# Minibinder substitutions against a Halomonas HNH endonuclease domain-containing protein

The binder covered a largely hydrophobic surface near the N-terminus of the target, an HNH endonuclease domain-containing protein from Halomonas. The structures and outcomes described here are unverified predictions, computed rather than measured.

Target sequence: MSRYACWLEPSIVHEWVQLMQRYDASYDTGTLHLALQWQESCRDTRQVRQLVSQRLQNPTPLPCVWSRSDLHGQKNYAIDHCFPWSRWNNNDLWNLLPTTEKANQAKSDRLPAADVMQRAKLDILHWWQCLDDNATICQQFRDEAAVALPLATPTSPLDAIFNSALLQRQRLKANQQLAEWVGIT

Starting binder, 68 residues: GPNYDPNVPPGSPEFPDALFLALLDFYNRLIARADAGDPDVPPEDVRLARRLMRETRRQYRRHKRALQ

A model of the two together, with the target as the first chain:
Amino acid sequence: MSRYACWLEPSIVHEWVQLMQRYDASYDTGTLHLALQWQESCRDTRQVRQLVSQRLQNPTPLPCVWSRSDLHGQKNYAIDHCFPWSRWNNNDLWNLLPTTEKANQAKSDRLPAADVMQRAKLDILHWWQCLDDNATICQQFRDEAAVALPLATPTSPLDAIFNSALLQRQRLKANQQLAEWVGIT
Amino acid sequence: GPNYDPNVPPGSPEFPDALFLALLDFYNRLIARADAGDPDVPPEDVRLARRLMRETRRQYRRHKRALQ
């Protein structure tokens, strides 16, 4: 999975990579190539959908991060890109959240407002804790966050990762002048 | 092994500067080779690099203003 350059347009990244690879006998393009590659050609929520399905076998409530409705009571649920796919092509585990279909549709391709993120914080951290407790995927979750989010490291506490997501929210809003979602009423 | 530097991860505020400086360094070295008459640096690559660097500077400045 590519984890790169939110401020530089993908077409410009592609042209840089092609040009630099022609000249790179003495230049560390390995790291730059990974940093410059366009992330993913399509939405892919399958891994998180499987993890949510497995978690729902446990009867302990799993709330929609936006509405707090228990997902056990839903006929179908959604996996929402917290930062919308149309604005940042990012299928990282930290960005893919369990929601009701209704909340996902209401959010659409909008960026959650800061107060929406704060209201959702405990439910987001609860879901991230489920990821962090899973021995087979916790390293992927932490590495993806550390690559994508400002100031995050693979050993950051979950609260620090959440604060890093708030910083990234501000950067995306400012860089793209994004409309914000005010959340569920 | 990780493909990132924990001190300058791609998503951090520090990474945008590191990325810009790395592109600028590559650009300056390419221009210096062309100015020295290096036959392995054709004029079309110089023109491409100048266009890319101009646009990269524009997007970088916009990004930095958004963080202020």

The binder laid two helices across target Trp7 and the helical face bearing target Trp16, Leu19 and Tyr23, while its N-terminal loop reached target Val147. Each variant was compared with the parent sequence, the best design up to that point.

## Gly11His

Gly11His, placed in the starting binder, left predicted binding about where it was. Binder Gly11, in the N-terminal loop, had formed a backbone hydrogen bond with target Val147. Histidine found no lasting partner, but the binder repositioned and its Tyr27 met target Trp16, perhaps compensating. Glycine was kept.

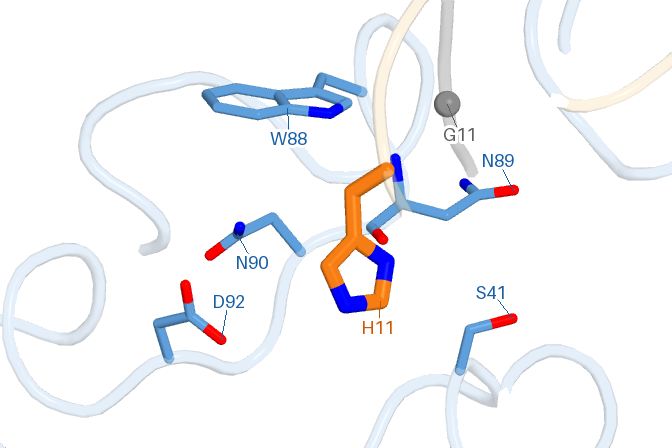
Gly11His near target Trp88, Asn89 and Asp92, with the old side chain gray, the new one orange and target residues blue. The close-ups each come from a single predicted structure, whose polar contacts are dashed; the text counts only contacts that most of the models share.

## His63Phe

The sequence containing His63Phe was predicted to bind about as tightly as the parent sequence. Both rings lay against target Trp7 from the binder's second helix, and phenylalanine reached nothing new. It was not retained.

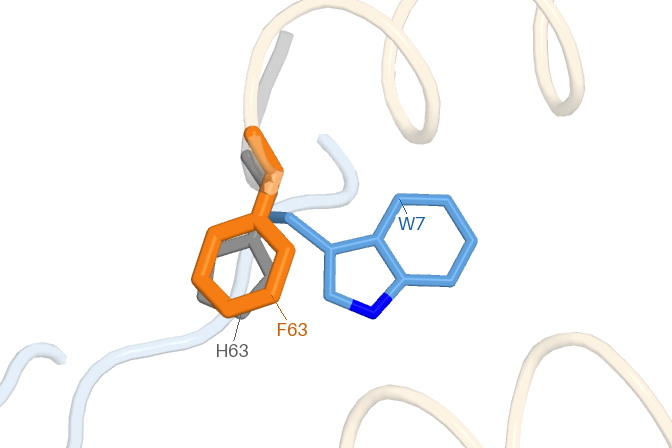
His63Phe beside target Trp7.

## Ala66Leu

Per the model, binding after Ala66Leu moved neither up nor down to any clear extent. The binder settled differently, but neither side chain, near the end of its second helix, engaged the target consistently. Alanine stayed.

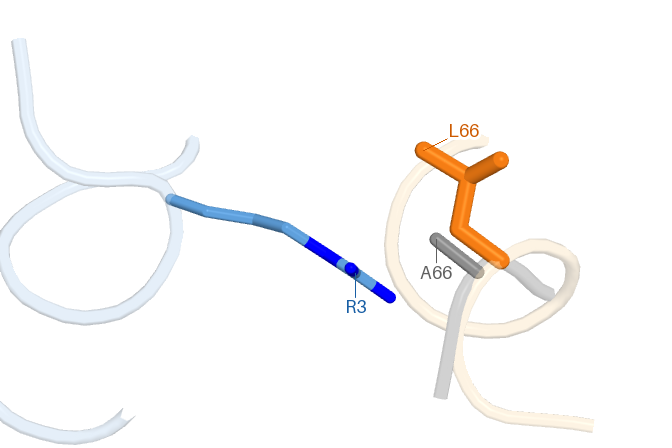
Ala66Leu with target Arg3.

## Ala22Gly/Gln59Glu

The Ala22Gly/Gln59Glu variant outperformed the parent sequence in predicted binding, and both substitutions were carried forward. Binder position 22, in the first helix, made no persistent contact either way. In the second helix, Glu59 still rested against target Trp7 and Leu8, but gave up glutamine's hydrogen bond to the backbone of target Glu9 and sat near that residue's like charge. These contacts did not explain the gain, and this variant could not assign it to either substitution.

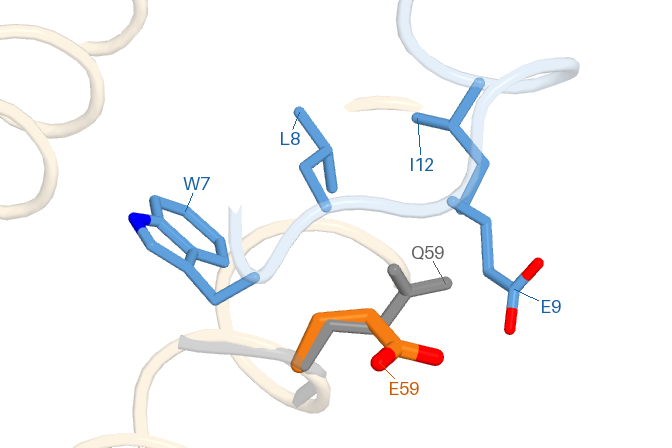
Gln59Glu among target Trp7, Leu8, Glu9 and Ile12.

## Pro10Thr/Pro16Val

Against the target, the Pro10Thr/Pro16Val form was predicted to perform far worse than the parent sequence and was dropped. Binder Pro10 had leaned on target Tyr4, whereas threonine only grazed it and target Arg3. Val16, in the first helix, still met target Trp7 but lacked the backbone hydrogen bond made at Pro16. The binder moved, and its loop lost target Leu151 and Arg171. Proline restricts the backbone, so either replacement might have loosened this region.

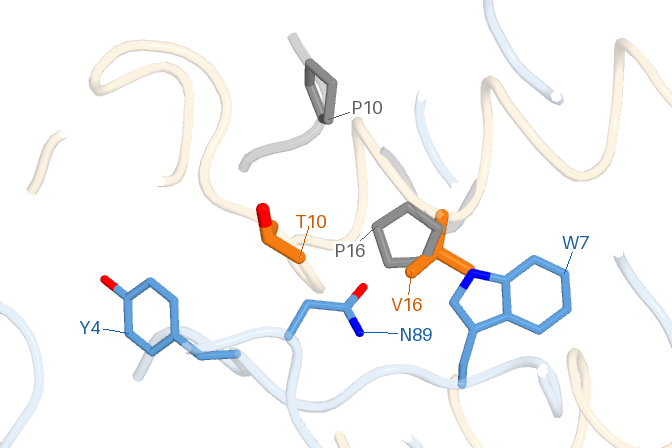
Pro10Thr/Pro16Val with target Tyr4, Trp7 and Asn89.

## Gly11Asp

Gly11Asp gave a looser predicted binder than the parent sequence and was set aside. The backbone of binder Gly11 had hydrogen-bonded to target Trp88 and Val147, and aspartate replaced neither bond. The binder shifted, its loop again releasing target Leu151 and Arg171. This loop arrangement apparently accommodated aspartate poorly.

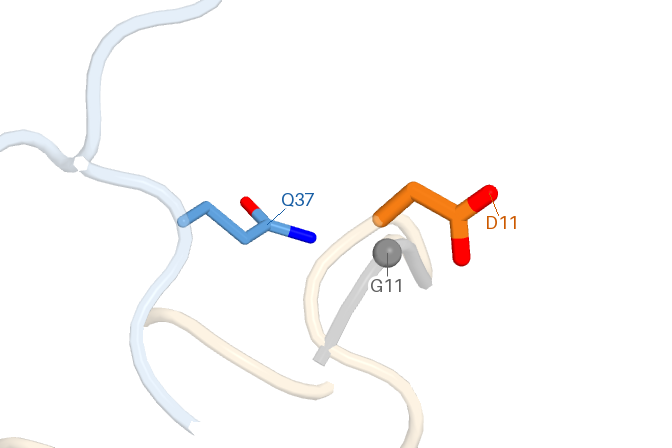
Gly11Asp with target Gln37.

## His63Leu

His63Leu shifted predicted binding favorably and joined the parent sequence. Binder Leu63 kept histidine's contact with target Trp7 and added target Val147, suggesting that a branched aliphatic side chain bridged these nonpolar residues better than a flat ring. The binder also repositioned: its loop left target Leu151 and Arg171, and its Pro10 formed a backbone hydrogen bond with target Ala5.

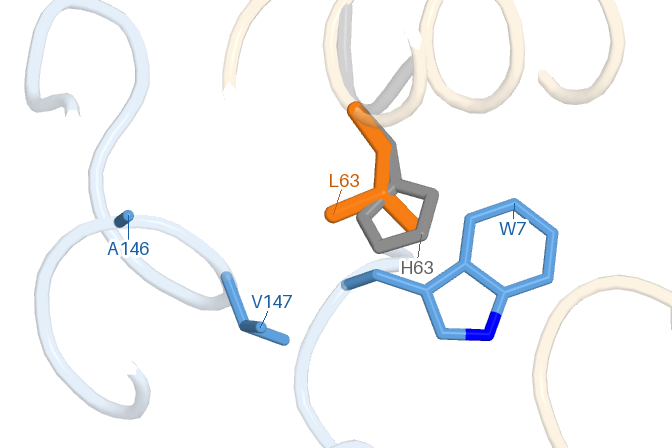
His63Leu beside target Trp7, Ala146 and Val147.

## Gly11Asp with Leu63 in place

The sequence containing Gly11Asp was now predicted to bind more tightly than the parent sequence, and it was carried forward. Binder Gly11 had been making a backbone hydrogen bond with target Met1, and Asp11 lay against that residue instead. Binder Tyr4 gained target Leu32 and Ala35, while binder Phe15 gained target Tyr4. With no salt bridge from the aspartate, the benefit probably came from how the loop sat. The effect of this substitution thus seemed to depend on the arrangement that followed His63Leu.

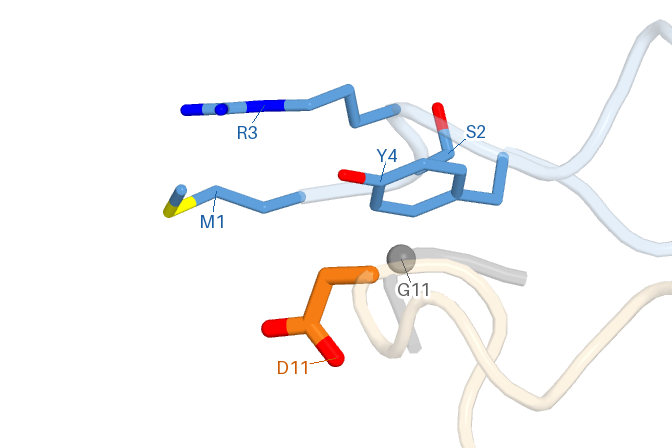
Gly11Asp beside target Met1, Ser2, Arg3 and Tyr4.

## Pro16Tyr

Per the model, binding after Pro16Tyr moved sharply downward, so proline stayed. Tyrosine touched the same target residues, Tyr4 and Trp7, but the binder was displaced and its own Tyr4 lost target Thr31, Leu32 and Ala35. Together with the earlier valine-containing variant, this suggested that proline's compact, rigid ring suited the position.

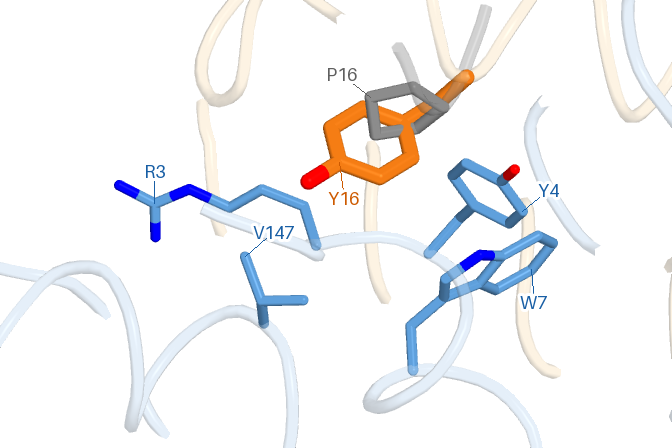
Pro16Tyr among target Arg3, Tyr4, Trp7 and Val147.

## Glu59Gln

The Glu59Gln variant underperformed the parent sequence by a wide margin in predicted binding and was rejected. By this stage, binder Glu59 formed a salt bridge with target Arg171. Glutamine kept target Trp7 and Leu8 and regained the hydrogen bond to the target Glu9 backbone, but lost that bridge, and the binder loop lost several contacts. Since the side chains are similar in size, charge was the likely difference.

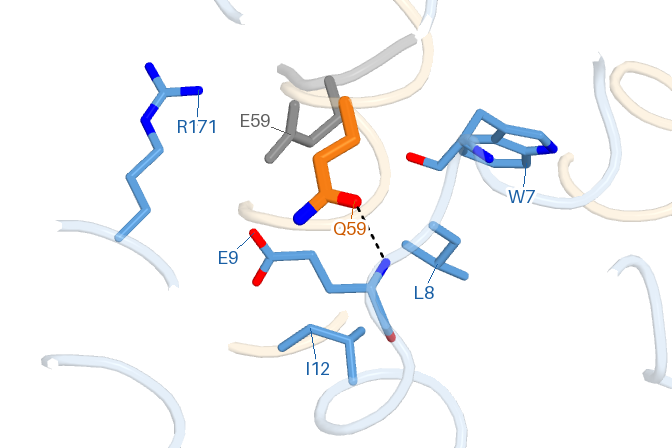
Glu59Gln with target Trp7, Leu8, Glu9 and Arg171.

## Gly22Ile

Against the target, the Gly22Ile form was predicted to perform on a par with the parent sequence. Isoleucine sat against target Leu32, which glycine had only brushed, but binder Leu23 lost that residue and binder Phe20 lost target Trp7. The added bulk seemed merely to trade contacts, and glycine remained.

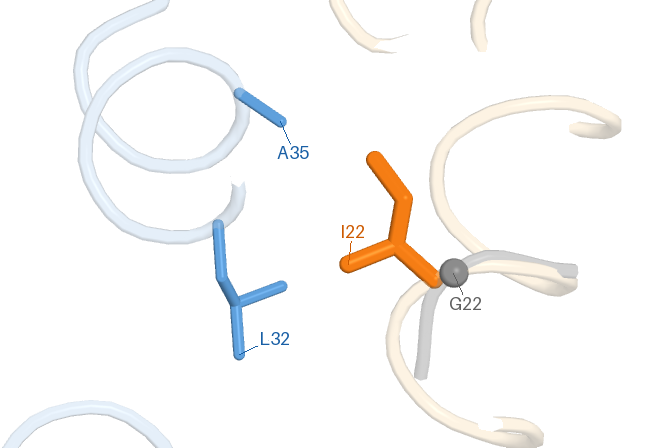
Gly22Ile beside target Leu32 and Ala35.

## Val41Ala/Glu59Gln

Val41Ala/Glu59Gln produced a much looser predicted binder than the parent sequence and was discarded. Binder position 41, between the helices, only skimmed target Tyr23 with either side chain. Gln59 again lacked the bridge to target Arg171, and binder Pro10 came away from the target's N-terminus. Glu59Gln alone had caused a large loss, so little could be concluded about alanine.

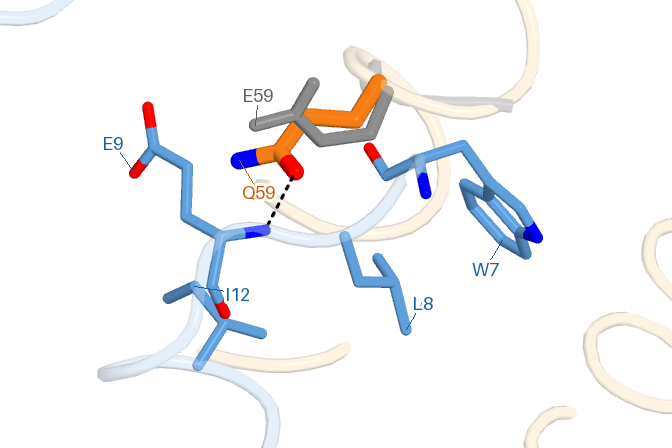
Glu59Gln with target Trp7, Leu8, Glu9 and Ile12.

## Glu59Gln/Leu63Phe

Glu59Gln/Leu63Phe, placed in the parent sequence, shifted predicted binding very unfavorably, and neither substitution was kept. Binder Phe63 retained target Trp7 and Val147 and added target Tyr4, while Gln59 lost target Trp7 as well as Arg171. The larger ring did not rescue the glutamine variant, although its own effect was not isolated here.

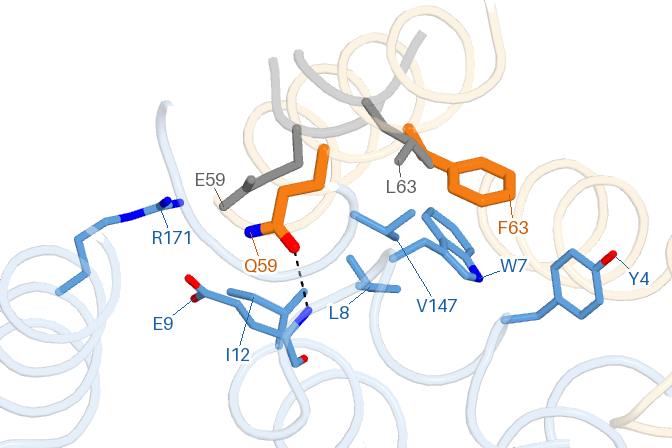
Glu59Gln/Leu63Phe among target Tyr4, Trp7, Val147 and Arg171.

## Leu19Lys

The sequence containing Leu19Lys was predicted to bind far more loosely, so leucine was retained. Binder Leu19, in the first helix, had nestled against target Trp7 and Leu36. Lysine kept Trp7, hydrogen-bonded to the backbone of target Ala35 and formed a salt bridge with target Asp92, but lost Leu36. The polar gains probably could not repay the cost of putting a charge in a hydrophobic patch.

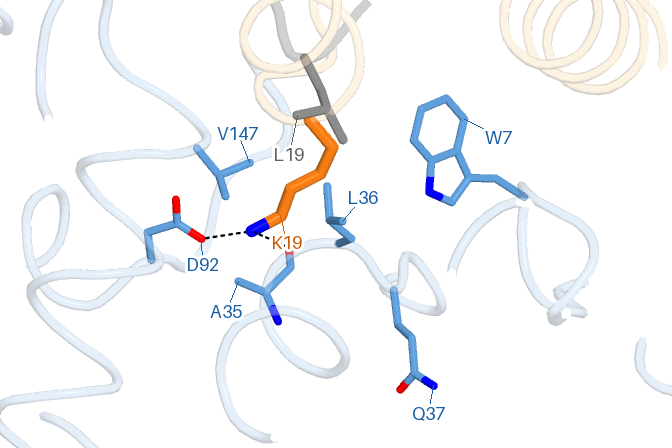
Leu19Lys with target Trp7, Ala35, Leu36 and Asp92.

## Tyr4Trp/Glu59Lys

Per the model, binding after Tyr4Trp/Glu59Lys fell steeply, and the pair was dropped. In the binder loop, Trp4 kept target Ala35 but exchanged target Thr31 and Leu32 for Leu36. Binder Lys59 paired with target Glu9 instead of Arg171 and hydrogen-bonded to the backbones of target Val147 and Ala148, and the binder reoriented. The loss fitted a preference for negative charge at position 59, though tryptophan may have contributed.

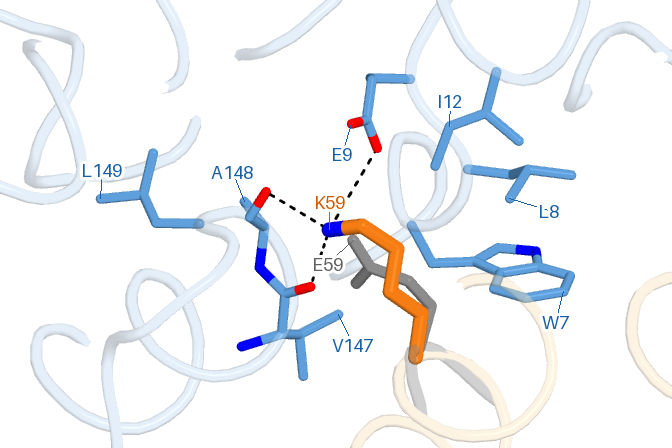
Glu59Lys with target Trp7, Glu9, Val147 and Ala148.

## Asp11Pro

The Asp11Pro variant fell far short of the parent sequence in predicted binding and was not retained. Binder Pro11 met target Val147 instead of Met1, the binder moved, and its Tyr4 lost target Thr31, Leu32 and Ala35. Proline's constrained backbone probably steered the loop away from the arrangement seen with aspartate.

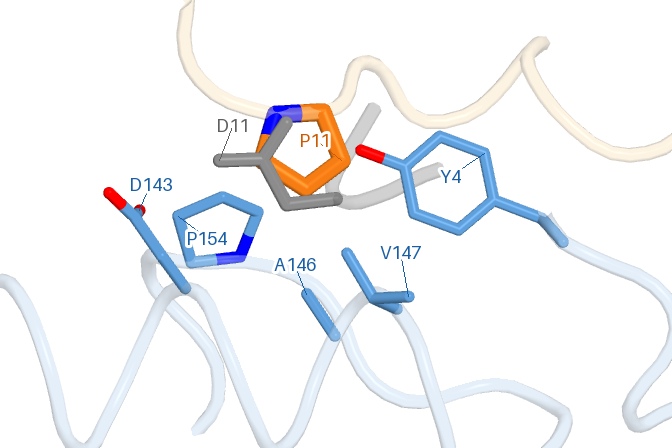
Asp11Pro near target Tyr4, Ala146, Val147 and Pro154.

## The final design

The best design carried Gly11Asp/Ala22Gly/Gln59Glu/His63Leu. Its predicted binding was far better than that of the starting binder, and its interface was modelled with confidence.

Final sequence: GPNYDPNVPPDSPEFPDALFLGLLDFYNRLIARADAGDPDVPPEDVRLARRLMRETRREYRRLKRALQ

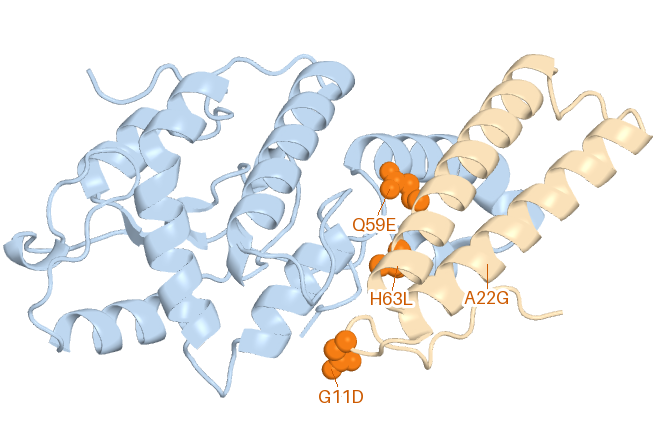
The final complex, with the target pale blue, the binder pale orange and the side chains that differ from the start as orange spheres.

## What the predictions favor

The predictions favored nonpolar cover for target Trp7, including a compact proline at binder position 16, leucine at 19 and leucine at 63, which also reached target Val147. Binder Leu23, Phe26, Leu30 and Leu52 covered the target helix bearing Trp16, Leu19 and Tyr23, flanked by salt bridges from binder Asp45 to target Arg22 and binder Arg51 to target Glu15. These six binder positions were never varied, so their importance was inferred from contacts alone.

Binder position 59 favored glutamate, within reach of target Arg171. In the loop, the preferred arrangement placed binder Tyr4 against target Thr31, Leu32 and Ala35, and binder Pro10 along the target's N-terminus. Aspartate at binder position 11 helped only once Leu63 was present.

The predictions argued against lysine at binder position 19, tyrosine at 16, proline at 11 and removal of the negative charge at 59. Extra bulk at 22 or 66 brought no clear predicted benefit.